Side-chain replacements in a minibinder against a HEPN domain protein

The target, the pEK499-p136 HEPN domain-containing protein from Mycobacteriaceae (possibly one domain of it): MDDLPDDFAIALGRLLYLGGLVEMRLDRCLVPAGEEPPRRGLSGARLVDELRKVEAPSALFVEIRDGYKEMHEFRNHLVHGAHNYANGSLWTWREPTGAKGTAAFSFRFDLTHLQEVAQSWRNLANAIQIELDQRERLTAPEPEPR

The starting 66-residue minibinder: MFFSDEIREDLDTLLELAYLLEKIEENGEKLDEEQKEKLREIAKKNDDIGVYFDDNKVIVFIDFAN

Predicted structure:
Amino acid sequence: MDDLPDDFAIALGRLLYLGGLVEMRLDRCLVPAGEEPPRRGLSGARLVDELRKVEAPSALFVEIRDGYKEMHEFRNHLVHGAHNYANGSLWTWREPTGAKGTAAFSFRFDLTHLQEVAQSWRNLANAIQIELDQRERLTAPEPEPR
Amino acid sequence: MFFSDEIREDLDTLLELAYLLEKIEENGEKLDEEQKEKLREIAKKNDDIGVYFDDNKVIVFIDFAN
């Protein structure tokens, strides 16, 4: 077993950071403007389910929702499994907890593809921030009448 | 669009395989030769993806570096 090279470790660290950022910003999208969040720490399938419940979503929010579903599927296999580095590649191994032991999933990544995924998650995080900013402008308090 | 077309195609095939496997487990079915052939047919759509079978387990691999 080879040690994990620094550049792979950095790419994985970025994915961990970006994954958390995306989910934190999405939790804010589920809270009406000016209200405190009723729940904390939604992630994964629960977060996907709550995002689907949003009525009359903006076009940007639809893209975000679909993008997070893809990110979540990818993250489940990349972050929650075992990792082994060998010969320039990172291998993952994951058995989904609800699968009753029928299936296992294994991915192979090189550095370039890990870096592409990180950029995709950064783009998603940025899009969510744009959605949040747009919501704040639409719900900004009006001046108090006199 | 946040993922490249290549990665999205890999994920689409993965989701199709995962859906079939979930249905097999929900129905309490064994992984018989008919279901193995269905899994192979789905995997054939994508050169990056392979399936192989070990006892009652299927192993799905995706080569993103291919």
């Amino acid at each position: 077993m080879d040690d994990l090279p620094d550049d792979f470790a950095i790419a994985l660290g970025r994915l961990l950071y970006l994954g958390g950022l995306v989910e934190m910003r999405l939790d804010r999208c589920l809270v009406p403007a000016g209200e405190e969040p009723p729940r904390r720490g939604l992630s994964g399938a629960r977060l996907v389910d709550e995002l689907r419940k949003v009525e009359a979503p903006s076009a940007l929010f639809v893209e975000i929702r679909d993008g997070y579903k893809e990110m979540h599927e990818f993250r489940n296999h990349l972050v929650h499994g075992a990792h082994n580095y060998a010969n320039g590649s990172l291998w993952t191994w994951r058995e989904p907890t609800g699968a009753k032991g029928t299936a296992a999933f294994s991915f192979r990544f090189d550095l370039t593809h890990l870096q592409e995924v990180a950029q995709s998650w950064r783009n998603l995080a940025n899009a969510i921030q744009i959605e949040l900013d747009q919501r704040e402008r639409l719900t900004a308090p009006e001046p108090e009448p006199r | 669009m946040f993922f490249s077309d290549e990665i999205r195609e890999d994920l689409d095939t993965l989701l199709e395989l995962a859906y079939l496997l979930e249905k097999i487990e929900e129905n309490g079915e064994k992984l018989d030769e008919e279901q193995k052939e269905k899994l192979r047919e789905i995997a054939k759509k994508n050169d990056d993806i392979g399936v192989y079978f070990d006892d009652n387990k299927v192993i799905v691999f995706i080569d993103f570096a291919n």

The site spans a helical surface of the target, including E70, M71 and F74, and a neighbouring strand running from A103 to F109. The binder meets it with its N-terminal loop, first helix and second strand. All structures and binding changes here come from a computer model's assessment of predicted interfaces, not from measurement. Each design is compared with the incumbent, the best design so far, which stays unless a successor is named.

1. Binder E25, in the first helix, lies against target A99 and T102 and hydrogen-bonds to T102. What does E25Q do? Prediction: the replacement is harmless, with no real gain. Glutamine only grazes target T102 and A103, which suggests that the original hydrogen bonds contribute little.

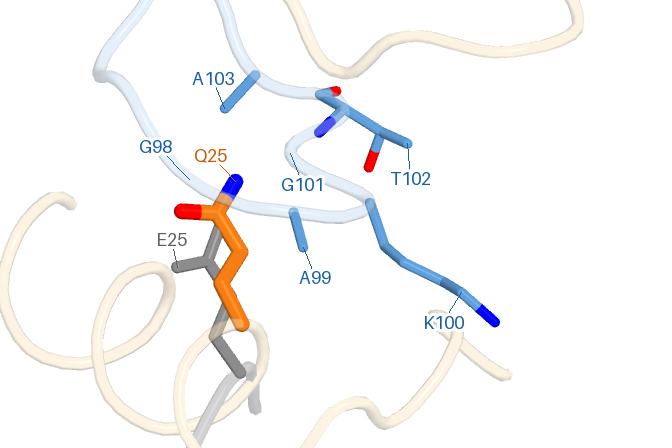
E25Q beside target residues G98 to A103, with the old side chain gray, the new one orange and the target's residues blue. In every panel, a dashed line is a polar contact in that particular model; a bond that most other predictions lack is treated as absent in the text.

2. Binder M1, at the tip of the N-terminal loop, just brushes target E63. How does M1S fare? Prediction: it is helpful, and this design becomes the incumbent. Serine makes no lasting target contact, and binder E25 leaves target A99. The contacts do not explain the gain, though a small polar residue may suit an exposed terminus.

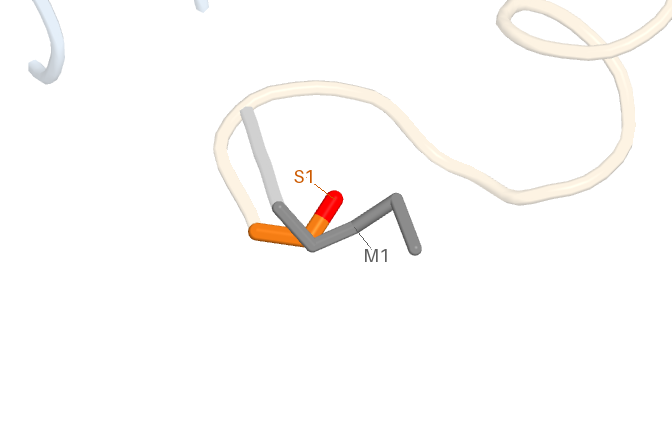
M1S, with no target residue near enough to be drawn.

3. Binder L14, in the first helix, rests on target F105 and F107. What follows from L14F? Prediction: the change is harmless and leaves the design about level. The ring keeps both partners and reaches target H77, so there seems to be room for it here, but no reward.

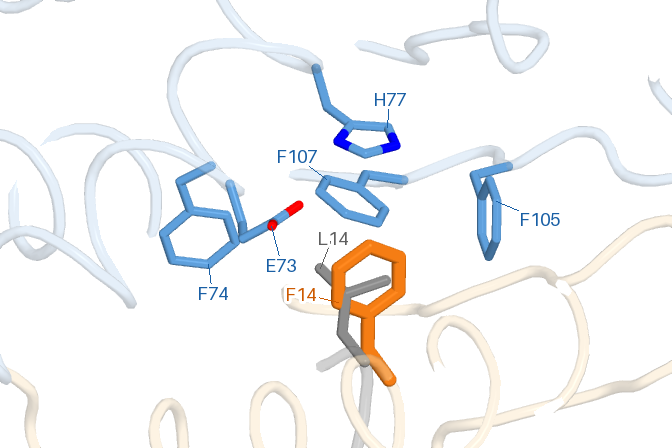
L14F with target E73, F74, H77, F105 and F107.

4. In the incumbent, binder E25 lies against target G101. What is the effect of E25V? Prediction: valine is harmless, making little difference. It settles against target G98, A99 and T102. As with glutamine, this loop appears not to require a charged partner.

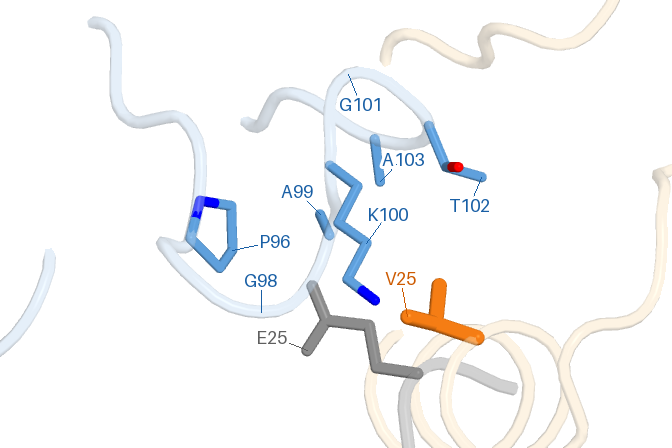
E25V beside target P96 and G98 to A103.

5. Binder L11, in the first helix, touches target F74. How does L11V compare? Prediction: it is very helpful, and the new incumbent carries both M1S and L11V. Valine contacts target E70 as well as F74, and binder L14 now reaches F74 too. The shorter side chain probably lets the helix nestle around that ring.

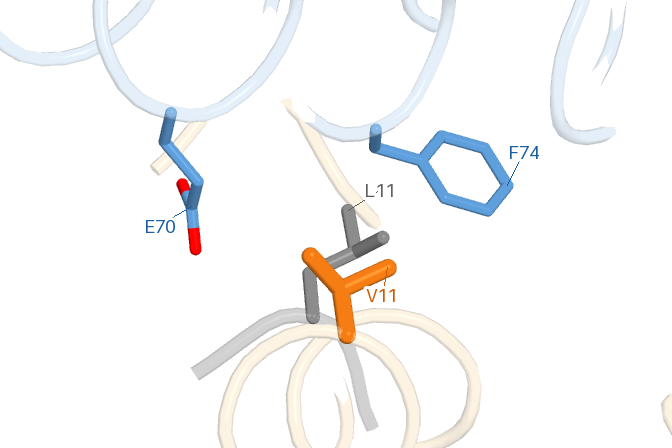
L11V with target E70 and F74.

6. Binder F3, in the N-terminal loop, sits against target E70, M71, F74 and S120. What happens with F3L? Prediction: a harmless exchange, with no clear advantage. Leucine retains only target E70 and M71, while binder R8 picks up E70 and binder E25 meets target T102. A fairly large nonpolar side chain seems sufficient, even without a ring.

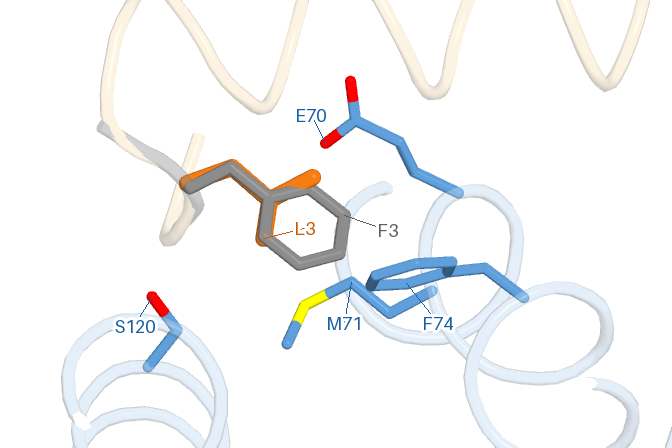
F3L with target E70, M71, F74 and S120.

7. With V11 in place, binder L14 touches target F74, F105 and F107. What does L14F do in this setting? Prediction: it is harmful. The ring trades target F74 for H77, and binder V11 and L15 both lose target E70, although binder L21 and E25 gain contacts. The bulk tolerated in design 3 may now disturb the closer fit that valine allows.

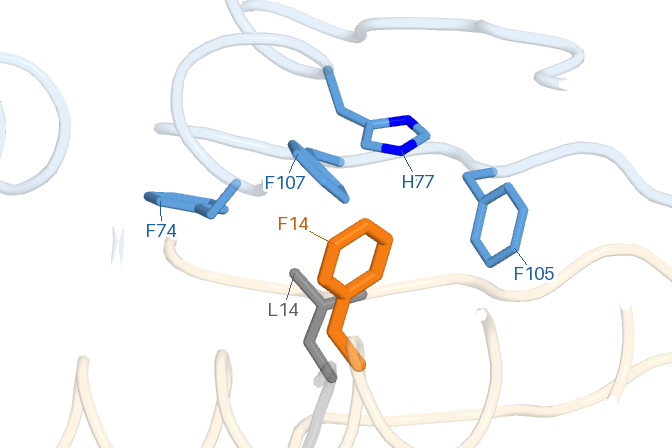
L14F with target F74, H77, F105 and F107.

8. Binder E25 now only skims target K100, G101 and T102. What comes of E25D? Prediction: the replacement is very harmful. Aspartate hydrogen-bonds to the backbone of target T102 and binder F64 gains packing on target H113, but binder L14 loses target F74. Since glutamine and valine were tolerated in earlier backgrounds, the trouble may be a charge held close to the backbone, or aspartate's poor fit in helices.

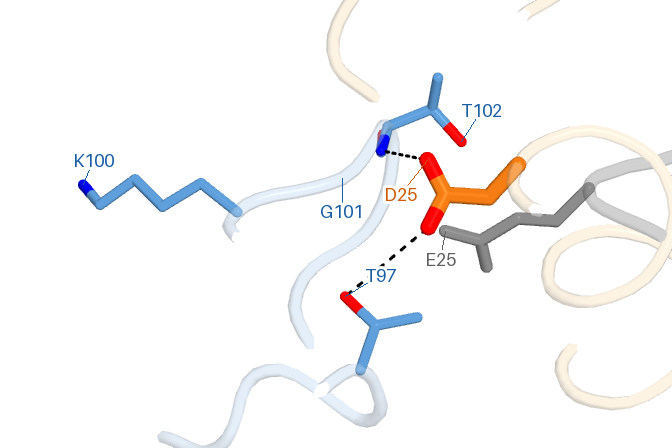
E25D with target T97, K100, G101 and T102.

9. Binder L14 lies among target F74, F105 and F107. How does L14V turn out? Prediction: strongly harmful. Valine touches only F105 and is probably too short to span the aromatic cluster. Together with design 7, this points to leucine as the best-fitting size tried alongside V11.

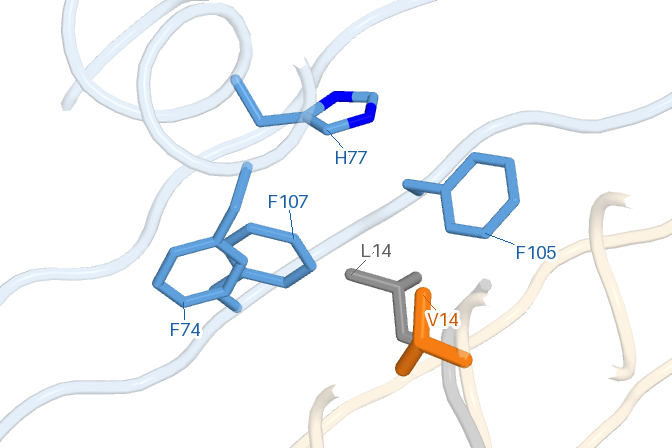
L14V with target F74, H77, F105 and F107.

10. Binder F64, just past the second strand, contacts target F74, F107 and F109, and its backbone hydrogen-bonds to target R108 and H113. What does F64K bring? Prediction: lysine is very harmful. The hydrogen bonds and the F109 contact survive, and binder N66 adds a backbone hydrogen bond to target D110, but F74 and F107 are lost. A flexible, charged chain is likely a poor substitute among these rings.

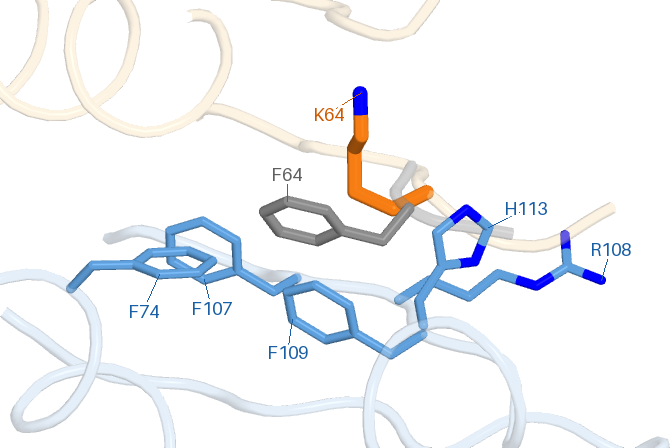
F64K with target F74, F107, R108, F109 and H113.

11. Binder I59, in the second strand, leans on target W93. What is the result of I59K? Prediction: this is harmful by a wide margin. Lysine leaves W93 and scarcely reaches target A104. Binder V11 and L15 also lose target E70, and binder L14 loses target F74, suggesting that the nonpolar strand contact helps position the helix.

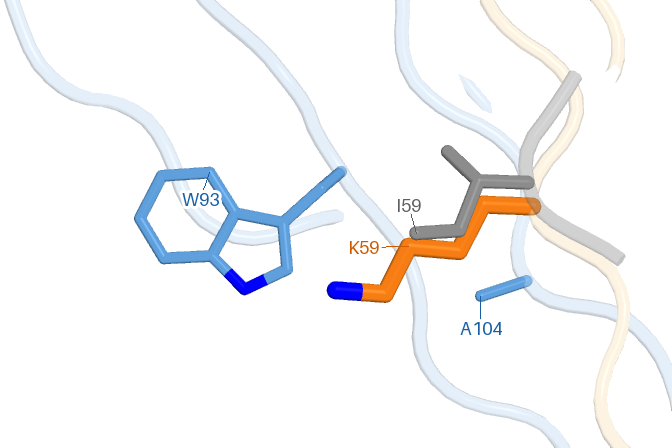
I59K with target W93 and A104.

12. Binder I62, in the same strand, touches target F107 and forms backbone hydrogen bonds with target S106 and R108. How does I62F perform? Prediction: it is very harmful. All those contacts persist, and binder E25 and F64 even add some, so the contacts do not account for the loss. The ring may crowd the binder's own packing.

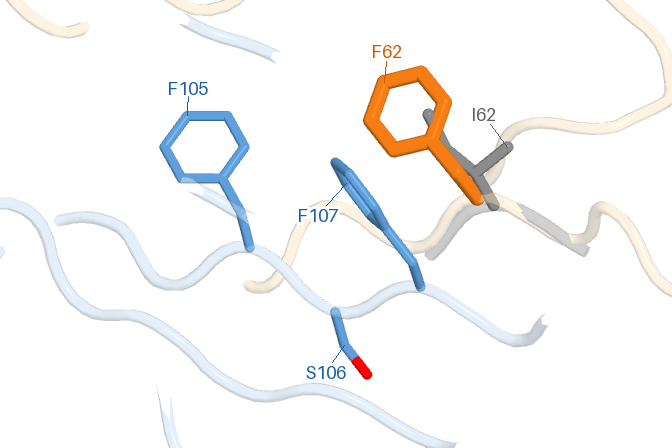
I62F with target F105, S106 and F107.

13. Binder L21, in the first helix, rests on target A103. What does L21F change? Prediction: the replacement is harmful. Phenylalanine keeps A103 and adds target F105, while binder E25 meets target T102. More contact brings no benefit, perhaps because a rigid ring fits awkwardly beside the target strand.

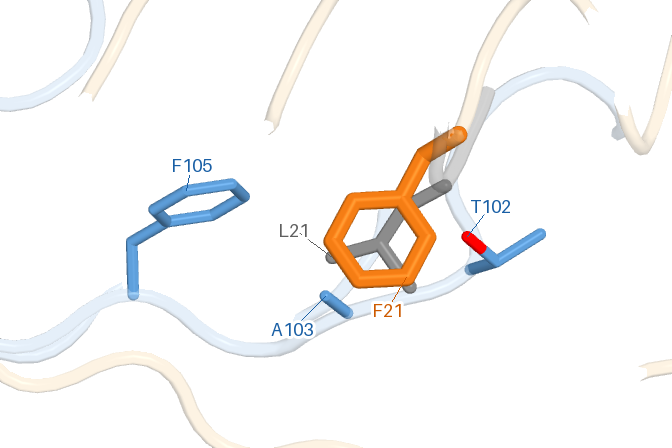
L21F with target T102, A103 and F105.

14. Binder V11 contacts target E70 and F74. Where does V11A lead? Prediction: alanine is severely harmful. It touches target M71 and F74, but binder L15, K57 and V60 lose their side-chain contacts with target E70, E95 and F105, respectively. Binder E6 also approaches the like-charged target E116. Valine seems to set a spacing for which leucine is too long and alanine too short.

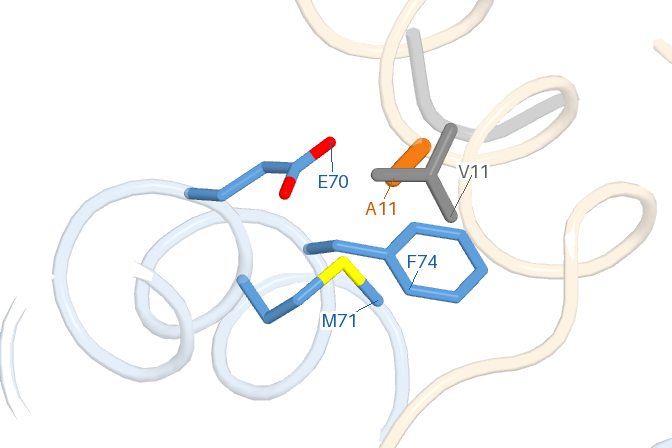
V11A with target E70, M71 and F74.

15. Binder V60, in the second strand, lies on target F105 and pairs through its backbone with target A104 and S106. What happens with V60S? Prediction: a very harmful replacement. The binder shifts, serine holds no stable target contact, and binder V58 loses its backbone pairing with target T102. Valine's nonpolar branching and preference for strands probably keep this edge aligned.

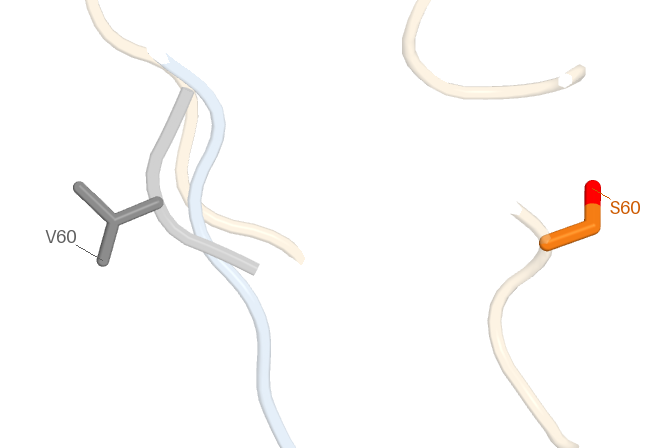
V60S, with the earlier binder overlaid on the new model and no target residue near enough to be drawn.

16. Binder F3 contacts target E70, M71, F74 and S120. What is the outcome of F3S? Prediction: serine is highly harmful. The model finds no reliable placement for the binder, so new contacts cannot be described. Given that leucine is tolerated, the likely cause is the loss of nonpolar bulk.

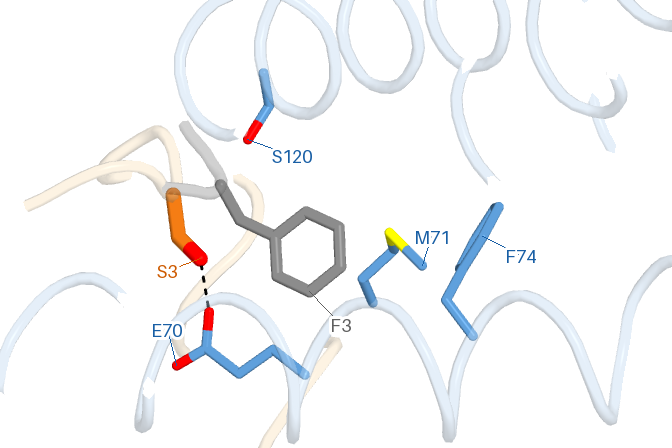
F3S with target E70, M71, F74 and S120.

17. Binder F3 again starts against target E70, M71, F74 and S120. How does F3R fare? Prediction: it is very harmful. Arginine keeps E70 and M71 and forms a salt bridge with E70, but loses F74 and S120, while binder L14 also leaves F74. Leucine retains the same partners without penalty, so the charged group is the likely problem.

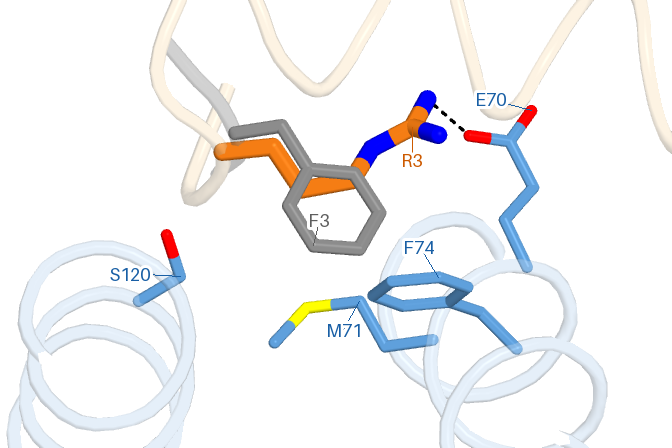
F3R with target E70, M71, F74 and S120.

18. Binder L21 touches target A103. What does L21Y do? Prediction: tyrosine is strongly harmful. It lies against target T102 and A103 and hydrogen-bonds to T102, while binder E6 nears the like-charged target E116. As with phenylalanine, a ring seems ill-suited here, and the added hydrogen bonding does not compensate.

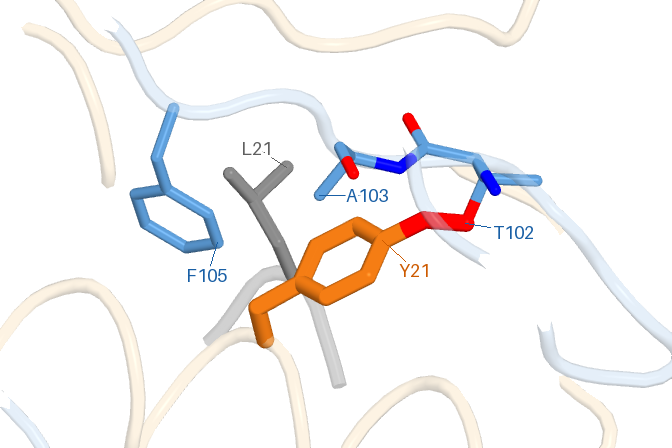
L21Y with target T102, A103 and F105.

The best design overall is design 5, which carries M1S and L11V: SFFSDEIREDVDTLLELAYLLEKIEENGEKLDEEQKEKLREIAKKNDDIGVYFDDNKVIVFIDFAN

It is predicted to bind much better than the starting design, and its interface is modelled with confidence. In the final model, binder S1 hydrogen-bonds to target E70, a contact not seen consistently when serine was first introduced.

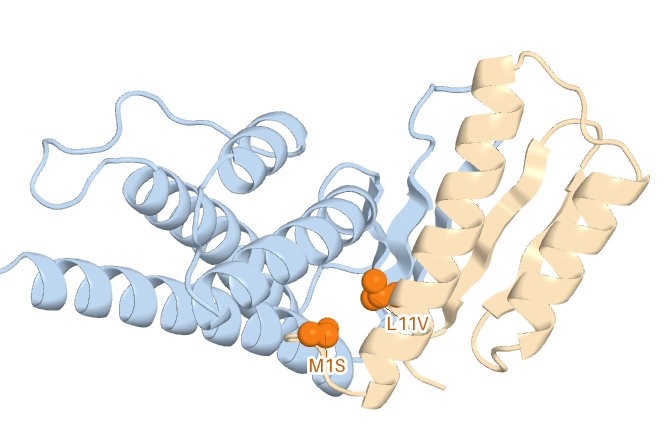
The whole final complex, with the target pale blue, the binder pale orange and the side chains that differ from the start as orange spheres.

For this target, the predictions favor a binder strand paired with target T102 to R108, together with well-fitted nonpolar side chains around target F74, F105 and F107. Along and just beyond that strand, they favor binder I59 on target W93, V60 on F105, I62 on F107 and F64 within the aromatic cluster. In the binder's helix, they favor valine at 11 and leucine at 14 and 21. Binder position 3 does best with phenylalanine or leucine against target M71, and serine is preferred to methionine at position 1. Binder F2 on the target's helices and the salt bridges from binder K57 and D63 to target E95 and R108 also feature, but these residues are never varied.

The predictions argue against charged or small polar residues at the nonpolar positions 3, 59, 60 and 64, and against shrinking V11 or L14. They also disfavor rings at 21 and 62, a ring at 14 once V11 is present, and aspartate at the otherwise tolerant position 25. An extra hydrogen bond or salt bridge is not expected to make up for a poorer nonpolar fit.